# Nanobody mutations at the surface of a YokE-like PH domain

The surface covered by this nanobody combines the end of a helix, the loop that follows it and the exposed edge of a β-strand, with aromatic and acidic side chains nearby. It belongs to a YokE-like PH domain-containing protein from Acholeplasmataceae. Every structure and binding effect described here is inferred by computation, and none has been observed.

Target sequence: MKIQTMIEELKNSGVFQLDNPVYIGILPNDGEIIAGYPQAILTFDETDFNIYTFKGIRHFSFDGNVYQFKFSEIKEIELGKYNFRNPYLKISFADQKYLAFGYYLRAKNYLPQKTNIEKFIAQLSSIATEVEEY

Starting nanobody: QVQLVESGGGLVQAGGSLRLSCTASGRTSSIDRVAWFRQAPGKEREFLATVKWSTGKTYYMDSVKGRFTISRDKGKNTVYLQMDSLKPEDTAVYYCTAWVSGRKVEQYWGQGTQVTVSS

A model of the two together, with the target as the first chain:
């Protein structure tokens, strides 16, 4: 329900590329590419991925921010779990900045979440210089 | 650092056609995509269609699909909206907007052009 509303809002905003949508939660990062801990939708194609951030607690609304990253700028990825259960990705770029987020498998009812996150990880692993798993 | 100017609006009878233009200037090499929106008096701004600058790939909202066509001419830094089979309900101010590539993507708006469809 919440995720479908988020996707519908992005469609109506016209700001987007909605290929391969993934529901994510932004995690703290020292580079602060994305401030705070917003909920977000990640989309990607063969060359870029985009992150669309949302504000609110009860009802998420698109906050107007879009972040775009090129796969060609990725140097290293780290796959793991925090709190022994919650999967995360950390993506480090050639300029030594990094992005980190958790991805929620429970979102699968509204998105092909597992399929899309596995496809995203596979694409990252094929490009990244180093892959670390924890 | 991208400026957008719409033109081509005006008065047209129902069933008629108009072609809107949106010309970009400034740092146009970084434009990722351009879109058309409209806003009728007392209503929220409505997304209509978008075109990816690099590929020309388009997406349309159902409300205009089949009647409106978005296209771009990279040589002229211009995006067009061909509007056919116009209805009085299409009366609005039409805006173009562009998104510029970057880690935090920037969005720029034109000033708008009025389209009035008489019955």

Residues are numbered sequentially along each chain, without an antibody numbering scheme. The nanobody's framework and complementarity-determining regions (CDRs) meet the target from Asn12 to Gln17, while CDR3 also runs along the strand from Val66 to Phe69. Each trial mutates the current lead, initially the starting design.

## Trial 1: R33T

Arg33 in CDR1 hydrogen-bonds to the backbone of target Phe16 and rests against Gln17. Against the target, the R33T form is predicted to perform on a par with the current lead, which stays in place. Threonine lies against Phe16 without the hydrogen bond, and binder Phe47 leaves target Ser13. The arginine's bond thus appears dispensable.

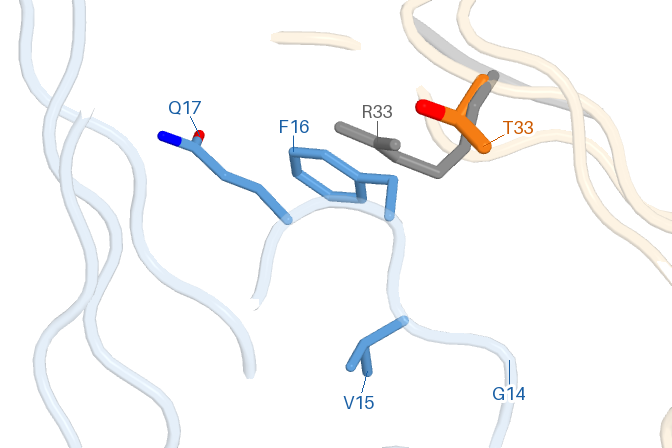
R33T beside target Gly14 to Gln17, with the old side chain gray, the new one orange and target residues blue. These views use one predicted model apiece and draw its polar contacts as dashes; only those that persist from model to model count as bonds in the text.

## Trial 2: S101Y

Ser101 in CDR3 hydrogen-bonds to target Gln68. The S101Y variant's predicted affinity is maintained, and the lead is unchanged. Tyrosine leans on Gln68 instead, while binder Arg33 loses its bond to target Phe16. This position evidently has room for a ring but gains little from it.

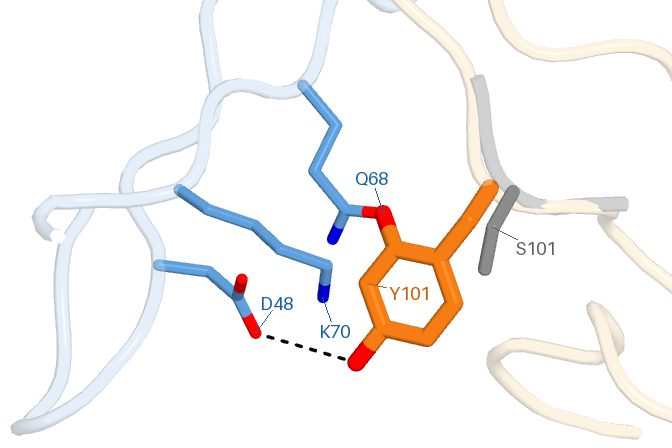
S101Y with target Asp48, Gln68 and Lys70.

## Trial 3: R103K

Arg103 in CDR3 pairs its backbone with target Gln68, lies against Phe69 and Phe93, and forms salt bridges with Glu73 and Asp95. By the model's reckoning, R103K is a far weaker binder than the current lead.

Lysine keeps the backbone bond and the Asp95 bridge but loses Glu73 and both rings, although binder Lys104 gains a hydrogen bond to target Asn65. Charge alone seems insufficient. Arginine's flat guanidinium group can span carboxylates and lie against aromatic rings in a way that lysine's compact amine cannot.

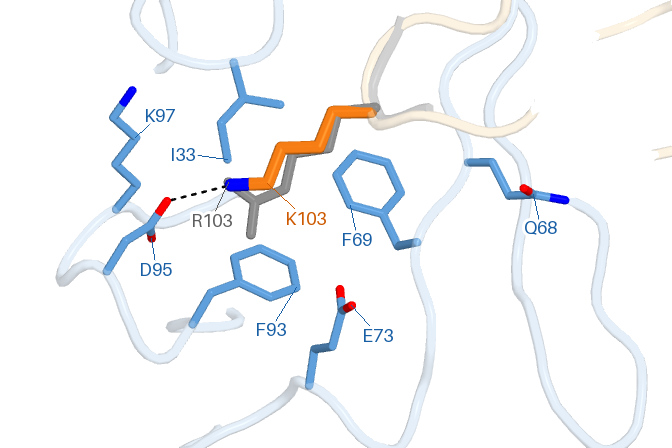
R103K among target Gln68, Phe69, Glu73, Phe93 and Asp95.

## Trial 4: D32N

Asp32 in CDR1 only grazes target Gln68. If we introduce D32N, we can expect looser binding, so the mutation is set aside. Asparagine settles against target Phe16, and binder Phe47 loses contact with Ser13. Removing the charge is no help in itself, though the contacts do not clearly explain the loss.

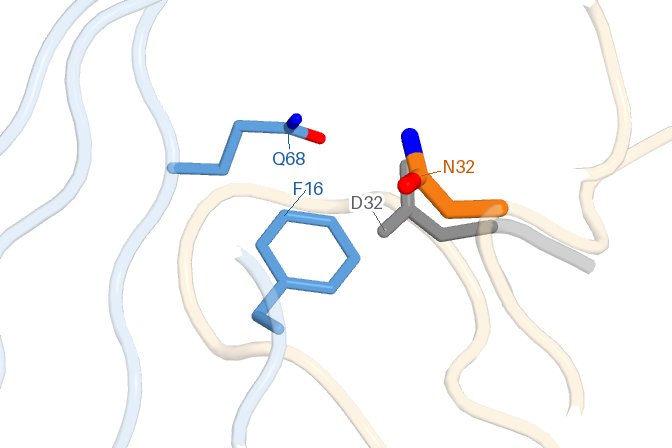
D32N with target Phe16 and Gln68.

## Trial 5: S101Q

Glutamine offers a longer polar side chain in place of Ser101, the hydrogen-bond partner of target Gln68. S101Q is predicted to leave binding essentially unchanged, and serine is retained. Glutamine scarcely reaches Gln68, and binder Arg33 again loses its bond to Phe16. As with tyrosine, the result suggests that the serine's hydrogen bond contributes little.

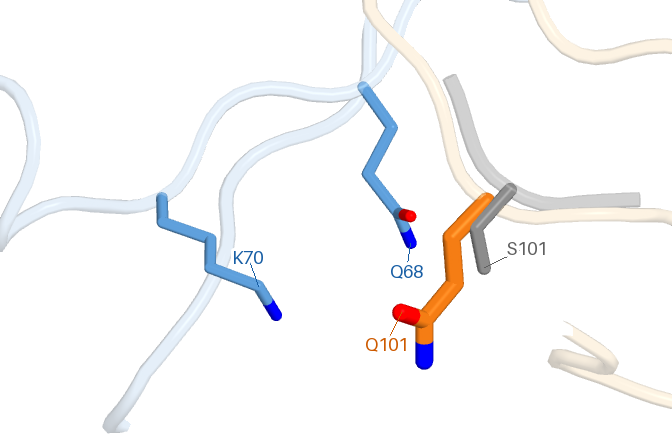
S101Q with target Gln68 and Lys70.

## Trial 6: R103D

This mutation reverses the charge of Arg103, which bridges target Glu73 and Asp95. The R103D form is predicted to perform far worse than the current lead. No reliable binding arrangement emerges, so its contacts cannot be described. A short acidic side chain would plausibly be repelled by the target's carboxylates and fall short of the aromatic rings.

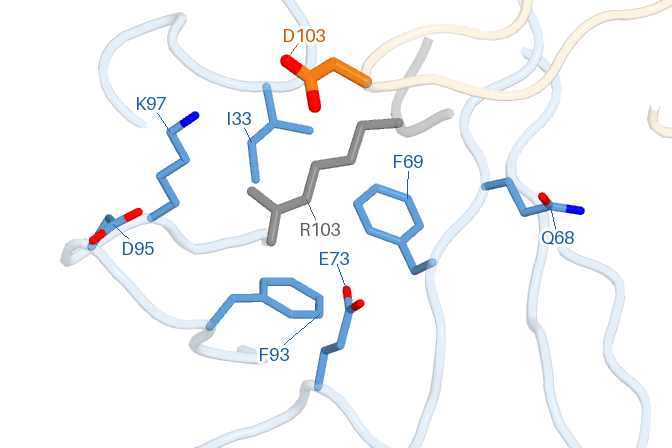
R103D with target Phe69, Glu73, Phe93 and Asp95.

## Trial 7: S30D

Ser30 in CDR1 makes no persistent contact with the target. The S30D variant's predicted affinity increases, and it becomes the current lead.

Aspartate makes no persistent contact either, but the interface shifts elsewhere. Binder Arg33 gives up its bond to target Phe16 and rests on Val15, while Thr50 in CDR2 gains a hydrogen bond to the Gly14 backbone. Framework Phe37 and Phe47 both leave target Ser13. The benefit is presumably indirect, perhaps through the conformation of CDR1, but the contacts do not establish its cause.

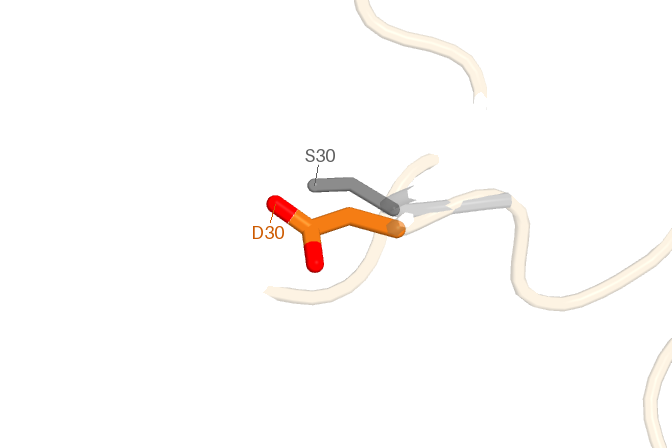
S30D, with no target residue near enough to be drawn.

## Trial 8: R103M

Methionine provides a long, uncharged replacement for Arg103, which touches both aromatic and acidic target residues. By the model's reckoning, R103M binds far more weakly than the current lead.

Methionine meets target Ile33 and Phe69 and keeps the backbone bond to Gln68, but the salt bridges and the Phe93 contact disappear. Binder Gly102 also loses its backbone bond to Gln68, while Lys104 gains contact with Asn65. Hydrophobic packing alone apparently cannot replace arginine's combination of shape and charge.

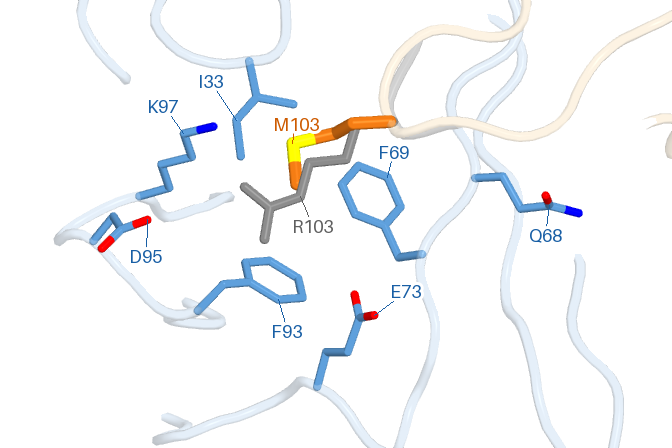
R103M among target Ile33, Phe69, Glu73, Phe93 and Asp95.

## Trial 9: D32P

Proline replaces Asp32, still in only marginal contact with target Gln68. With D32P, we can expect much looser binding than the current lead offers. Pro32 and Arg33 both lie against target Phe16, while the Arg33 contact with Val15 and the Thr50 bond to Gly14, both acquired with S30D, vanish. Proline's constrained backbone may force CDR1 into a less suitable shape.

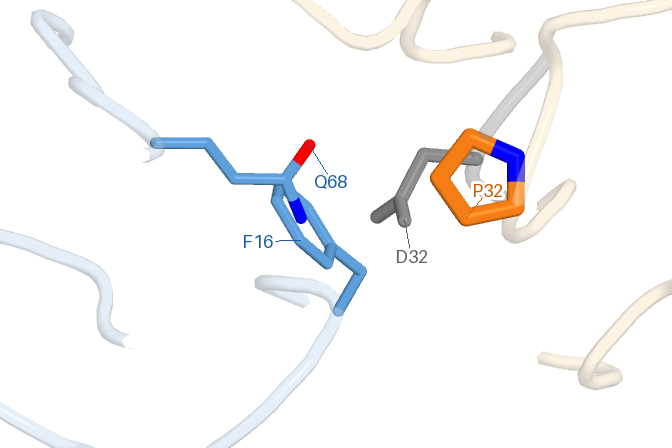
D32P with target Phe16 and Gln68.

## Trial 10: V105A

Val105 in CDR3 meets target Val66 through both packing and a backbone hydrogen bond. V105A is predicted to weaken binding and is not kept. Alanine preserves both interactions, and binder Phe37 and Lys104 gain contacts with target Ser13 and Asn65, respectively. The contacts therefore offer no clear explanation, although a methyl group probably covers less hydrophobic surface than a branched valine.

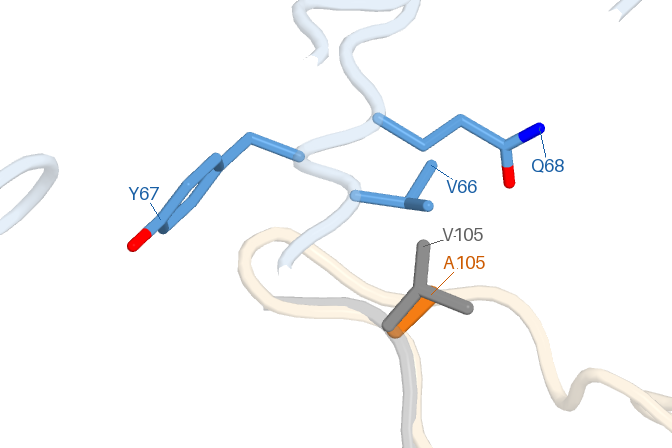
V105A beside target Val66, Tyr67 and Gln68.

## Trial 11: R33Y

In the current lead, binder Arg33 rests on target Val15. The R33Y form is predicted to perform worse against the target. Tyrosine packs against Phe16 and hydrogen-bonds to its backbone, and binder Trp99 also reaches Phe16. However, binder Phe47 leaves Asn12, and Thr50 loses its bond to Gly14. Since threonine was tolerated in the starting design, the cost may lie in the ring disturbing neighboring contacts more than in losing arginine.

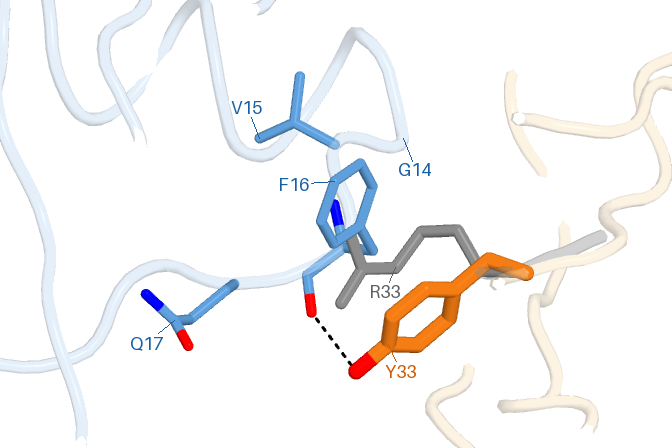
R33Y beside target Gly14, Val15, Phe16 and Gln17.

## Trial 12: K104R

Lys104 in CDR3 lies along target Tyr67. The K104R variant's predicted affinity decreases sharply. Arginine retains that contact and adds a hydrogen bond to Asn65. Elsewhere, binder Arg33 leaves Val15, and Thr50 trades its Gly14 bond for contact with Phe16. A local gain may thus unsettle the fit at the target loop, though the contacts do not fully account for so large a loss.

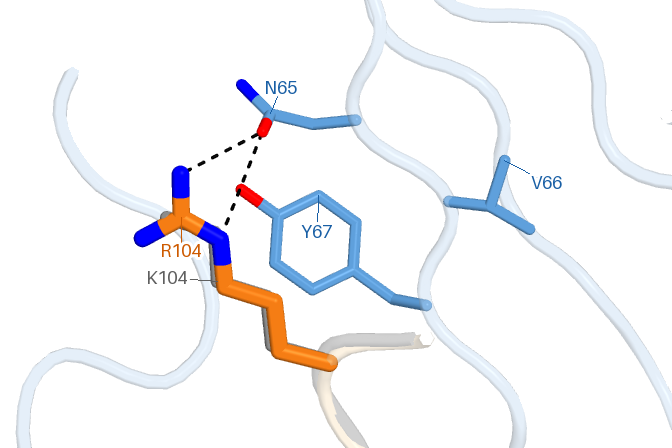
K104R with target Asn65, Val66 and Tyr67.

## Trial 13: R103K

Lysine again replaces Arg103 at the target's aromatic and acidic patch, now alongside S30D. By the model's reckoning, this variant is a far weaker binder than the current lead. Only the Gln68 backbone bond and the Asp95 bridge survive at this position, while binder Lys104 picks up contact with Asn65. The need for arginine appears to hold in both backgrounds.

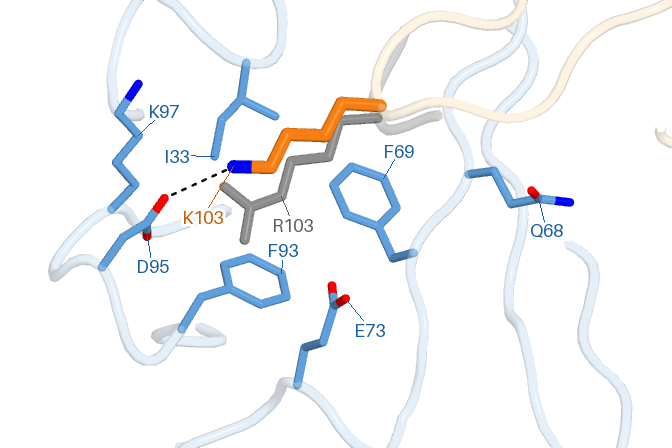
R103K in the S30D background, with target Phe69, Glu73, Phe93 and Asp95.

## Trial 14: D32Y

A large aromatic side chain takes the place of Asp32, which just brushes target Gln68. If we introduce D32Y, we can expect tighter binding, and the current lead now carries S30D+D32Y.

Tyrosine packs against target Val15 and hydrogen-bonds to Asn50, while binder Arg33 gains a hydrogen bond to Gln17. A ring tipped with a hydroxyl seems well suited to covering a hydrophobic side chain and reaching a polar one beyond it. Asparagine and proline, both smaller, met Phe16 instead.

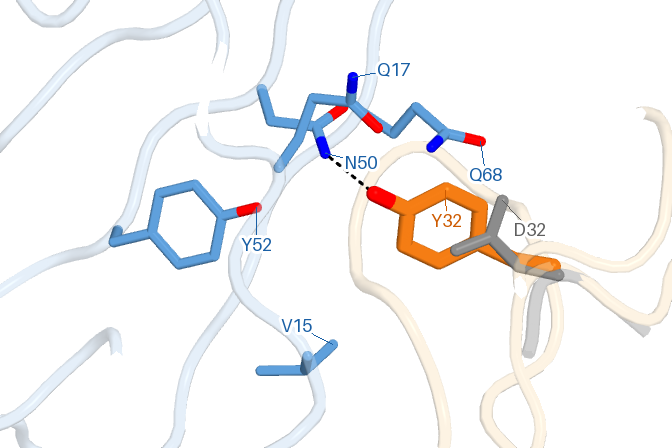
D32Y with target Val15, Gln17, Asn50, Tyr52 and Gln68.

## Trial 15: W99F

Trp99 in CDR3 covers target Gly14 and Val15. W99F is predicted to weaken binding greatly. Phenylalanine touches the same residues, but binder Tyr32 leaves Val15, Arg33 loses its Gln17 bond, and Thr50 no longer packs against Gly14. The larger indole probably both fills this space and supports the surrounding contacts.

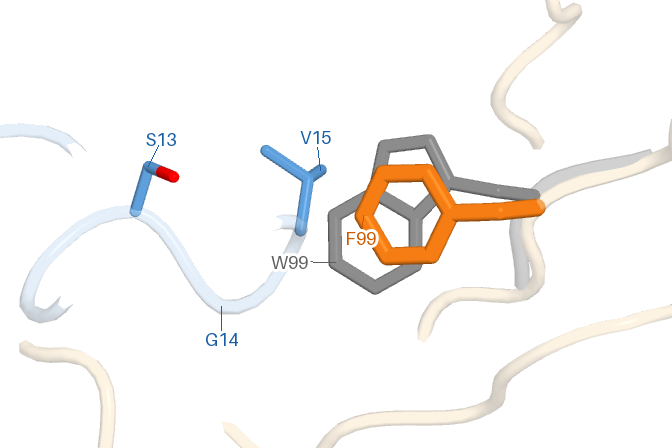
W99F over target Ser13, Gly14 and Val15.

## Trial 16: W99R

Here a flexible, charged side chain replaces the Trp99 ring on target Gly14 and Val15. The R99-bearing W99R form is predicted to perform far worse than the current lead.

The nanobody shifts on the target, with arginine contacting Phe16 and hydrogen-bonding to its backbone and to Tyr52. Binder Tyr32 moves from Val15 to Gln68, Arg33 moves from Val15 to Phe16 and Gln17, and Phe47 leaves Asn12. The new polar bonds apparently cannot substitute for a broad ring seated on the loop.

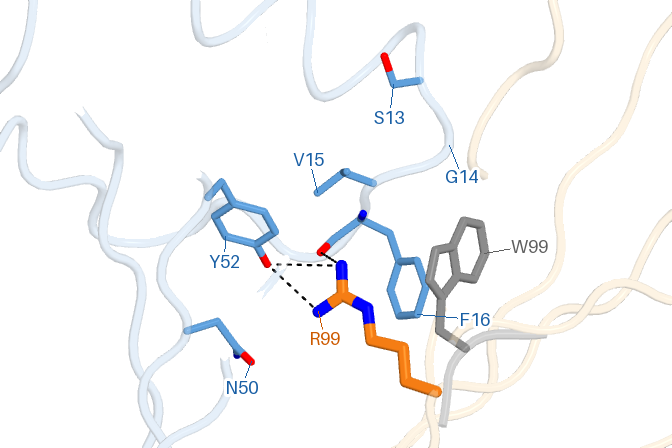
W99R with target Gly14, Val15, Phe16, Asn50 and Tyr52.

## Trial 17: A35L

Ala35, at the end of CDR1, lightly touches target Gly14. The A35L variant's predicted affinity falls steeply. Leucine packs against Gly14, and binder Tyr32, Trp99 and Val105 gain contacts with target Gln68, Val66 and Tyr67, respectively. Yet Tyr32 and Arg33 both leave Val15, and Thr50 loses its Gly14 bond. The extra bulk probably wedges the target loop away from these partners.

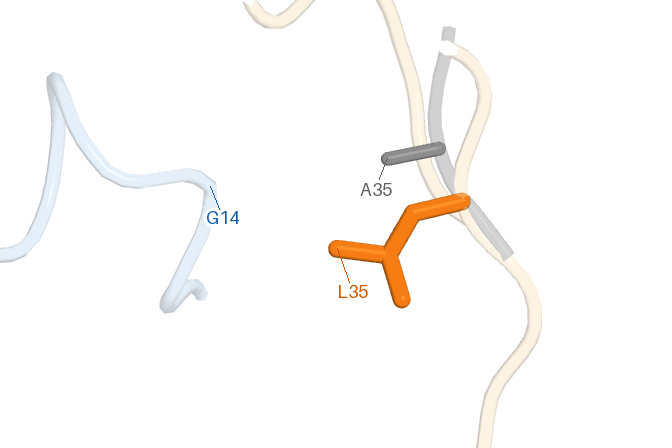
A35L beside target Gly14.

## Trial 18: Y32S

Binder Tyr32 packs against target Val15 and hydrogen-bonds to Asn50. By the model's reckoning, Y32S binds far more weakly than the current lead, so tyrosine stays. Serine only skims Gln68, and binder Thr50 loses its packing against Gly14, though Val105 gains contact with Tyr67. A hydroxyl seems to be of little use here without the ring that gives it reach.

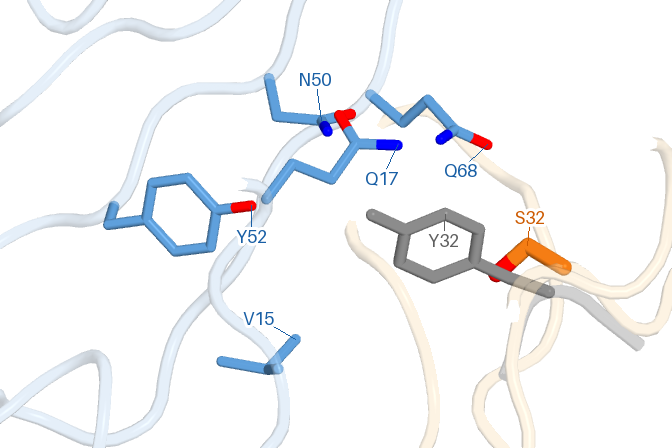
Y32S with target Val15, Gln17, Asn50, Tyr52 and Gln68.

## The resulting design

The best design carries S30D+D32Y and is predicted to bind far better than the starting nanobody, with a confidently modelled interface.

Final sequence: QVQLVESGGGLVQAGGSLRLSCTASGRTSDIYRVAWFRQAPGKEREFLATVKWSTGKTYYMDSVKGRFTISRDKGKNTVYLQMDSLKPEDTAVYYCTAWVSGRKVEQYWGQGTQVTVSS

Its CDR2 also contributes through Lys52, which hydrogen-bonds to target Gln17 and forms a salt bridge with Asp45, and through Tyr59, which rests on Leu18. Framework Phe47 and Met61 lie against target Asn12. None of these binder positions is tested by mutation.

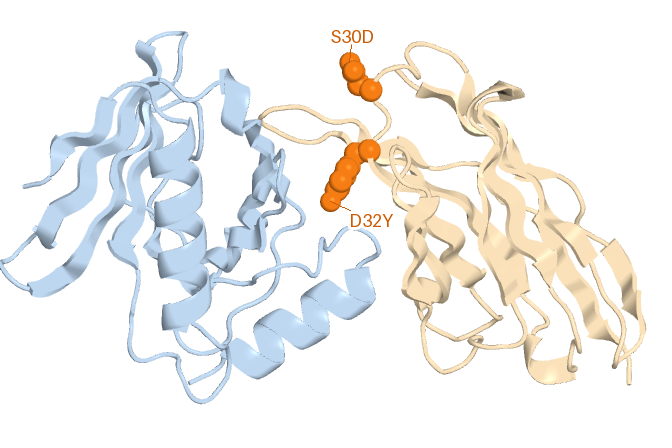
The final complex, with the target pale blue, the binder pale orange and the side chains that differ from the start as orange spheres.

## What the predictions favor at this surface

Along the target strand, the predictions favor a CDR3 that pairs its backbone with Val66 and Gln68 and places arginine at position 103, against Phe69 and Phe93 and within reach of Glu73 and Asp95. Lysine is preferred to arginine at 104 and valine to alanine at 105, whereas 101 accepts serine, glutamine or tyrosine.

At the target loop, they favor tryptophan at binder position 99 over Gly14 and Val15, tyrosine at 32 reaching Val15 and Asn50, and a small residue at 35. Aspartate at 30 appears to help indirectly, and arginine is preferred to tyrosine at 33.

The changes to avoid are replacing Arg103 or Trp99, shortening Tyr32 and crowding target Gly14. New contacts, particularly with target Phe16 or Asn65, are no assurance of better predicted binding, and often come at the expense of the fit around Gly14 and Val15.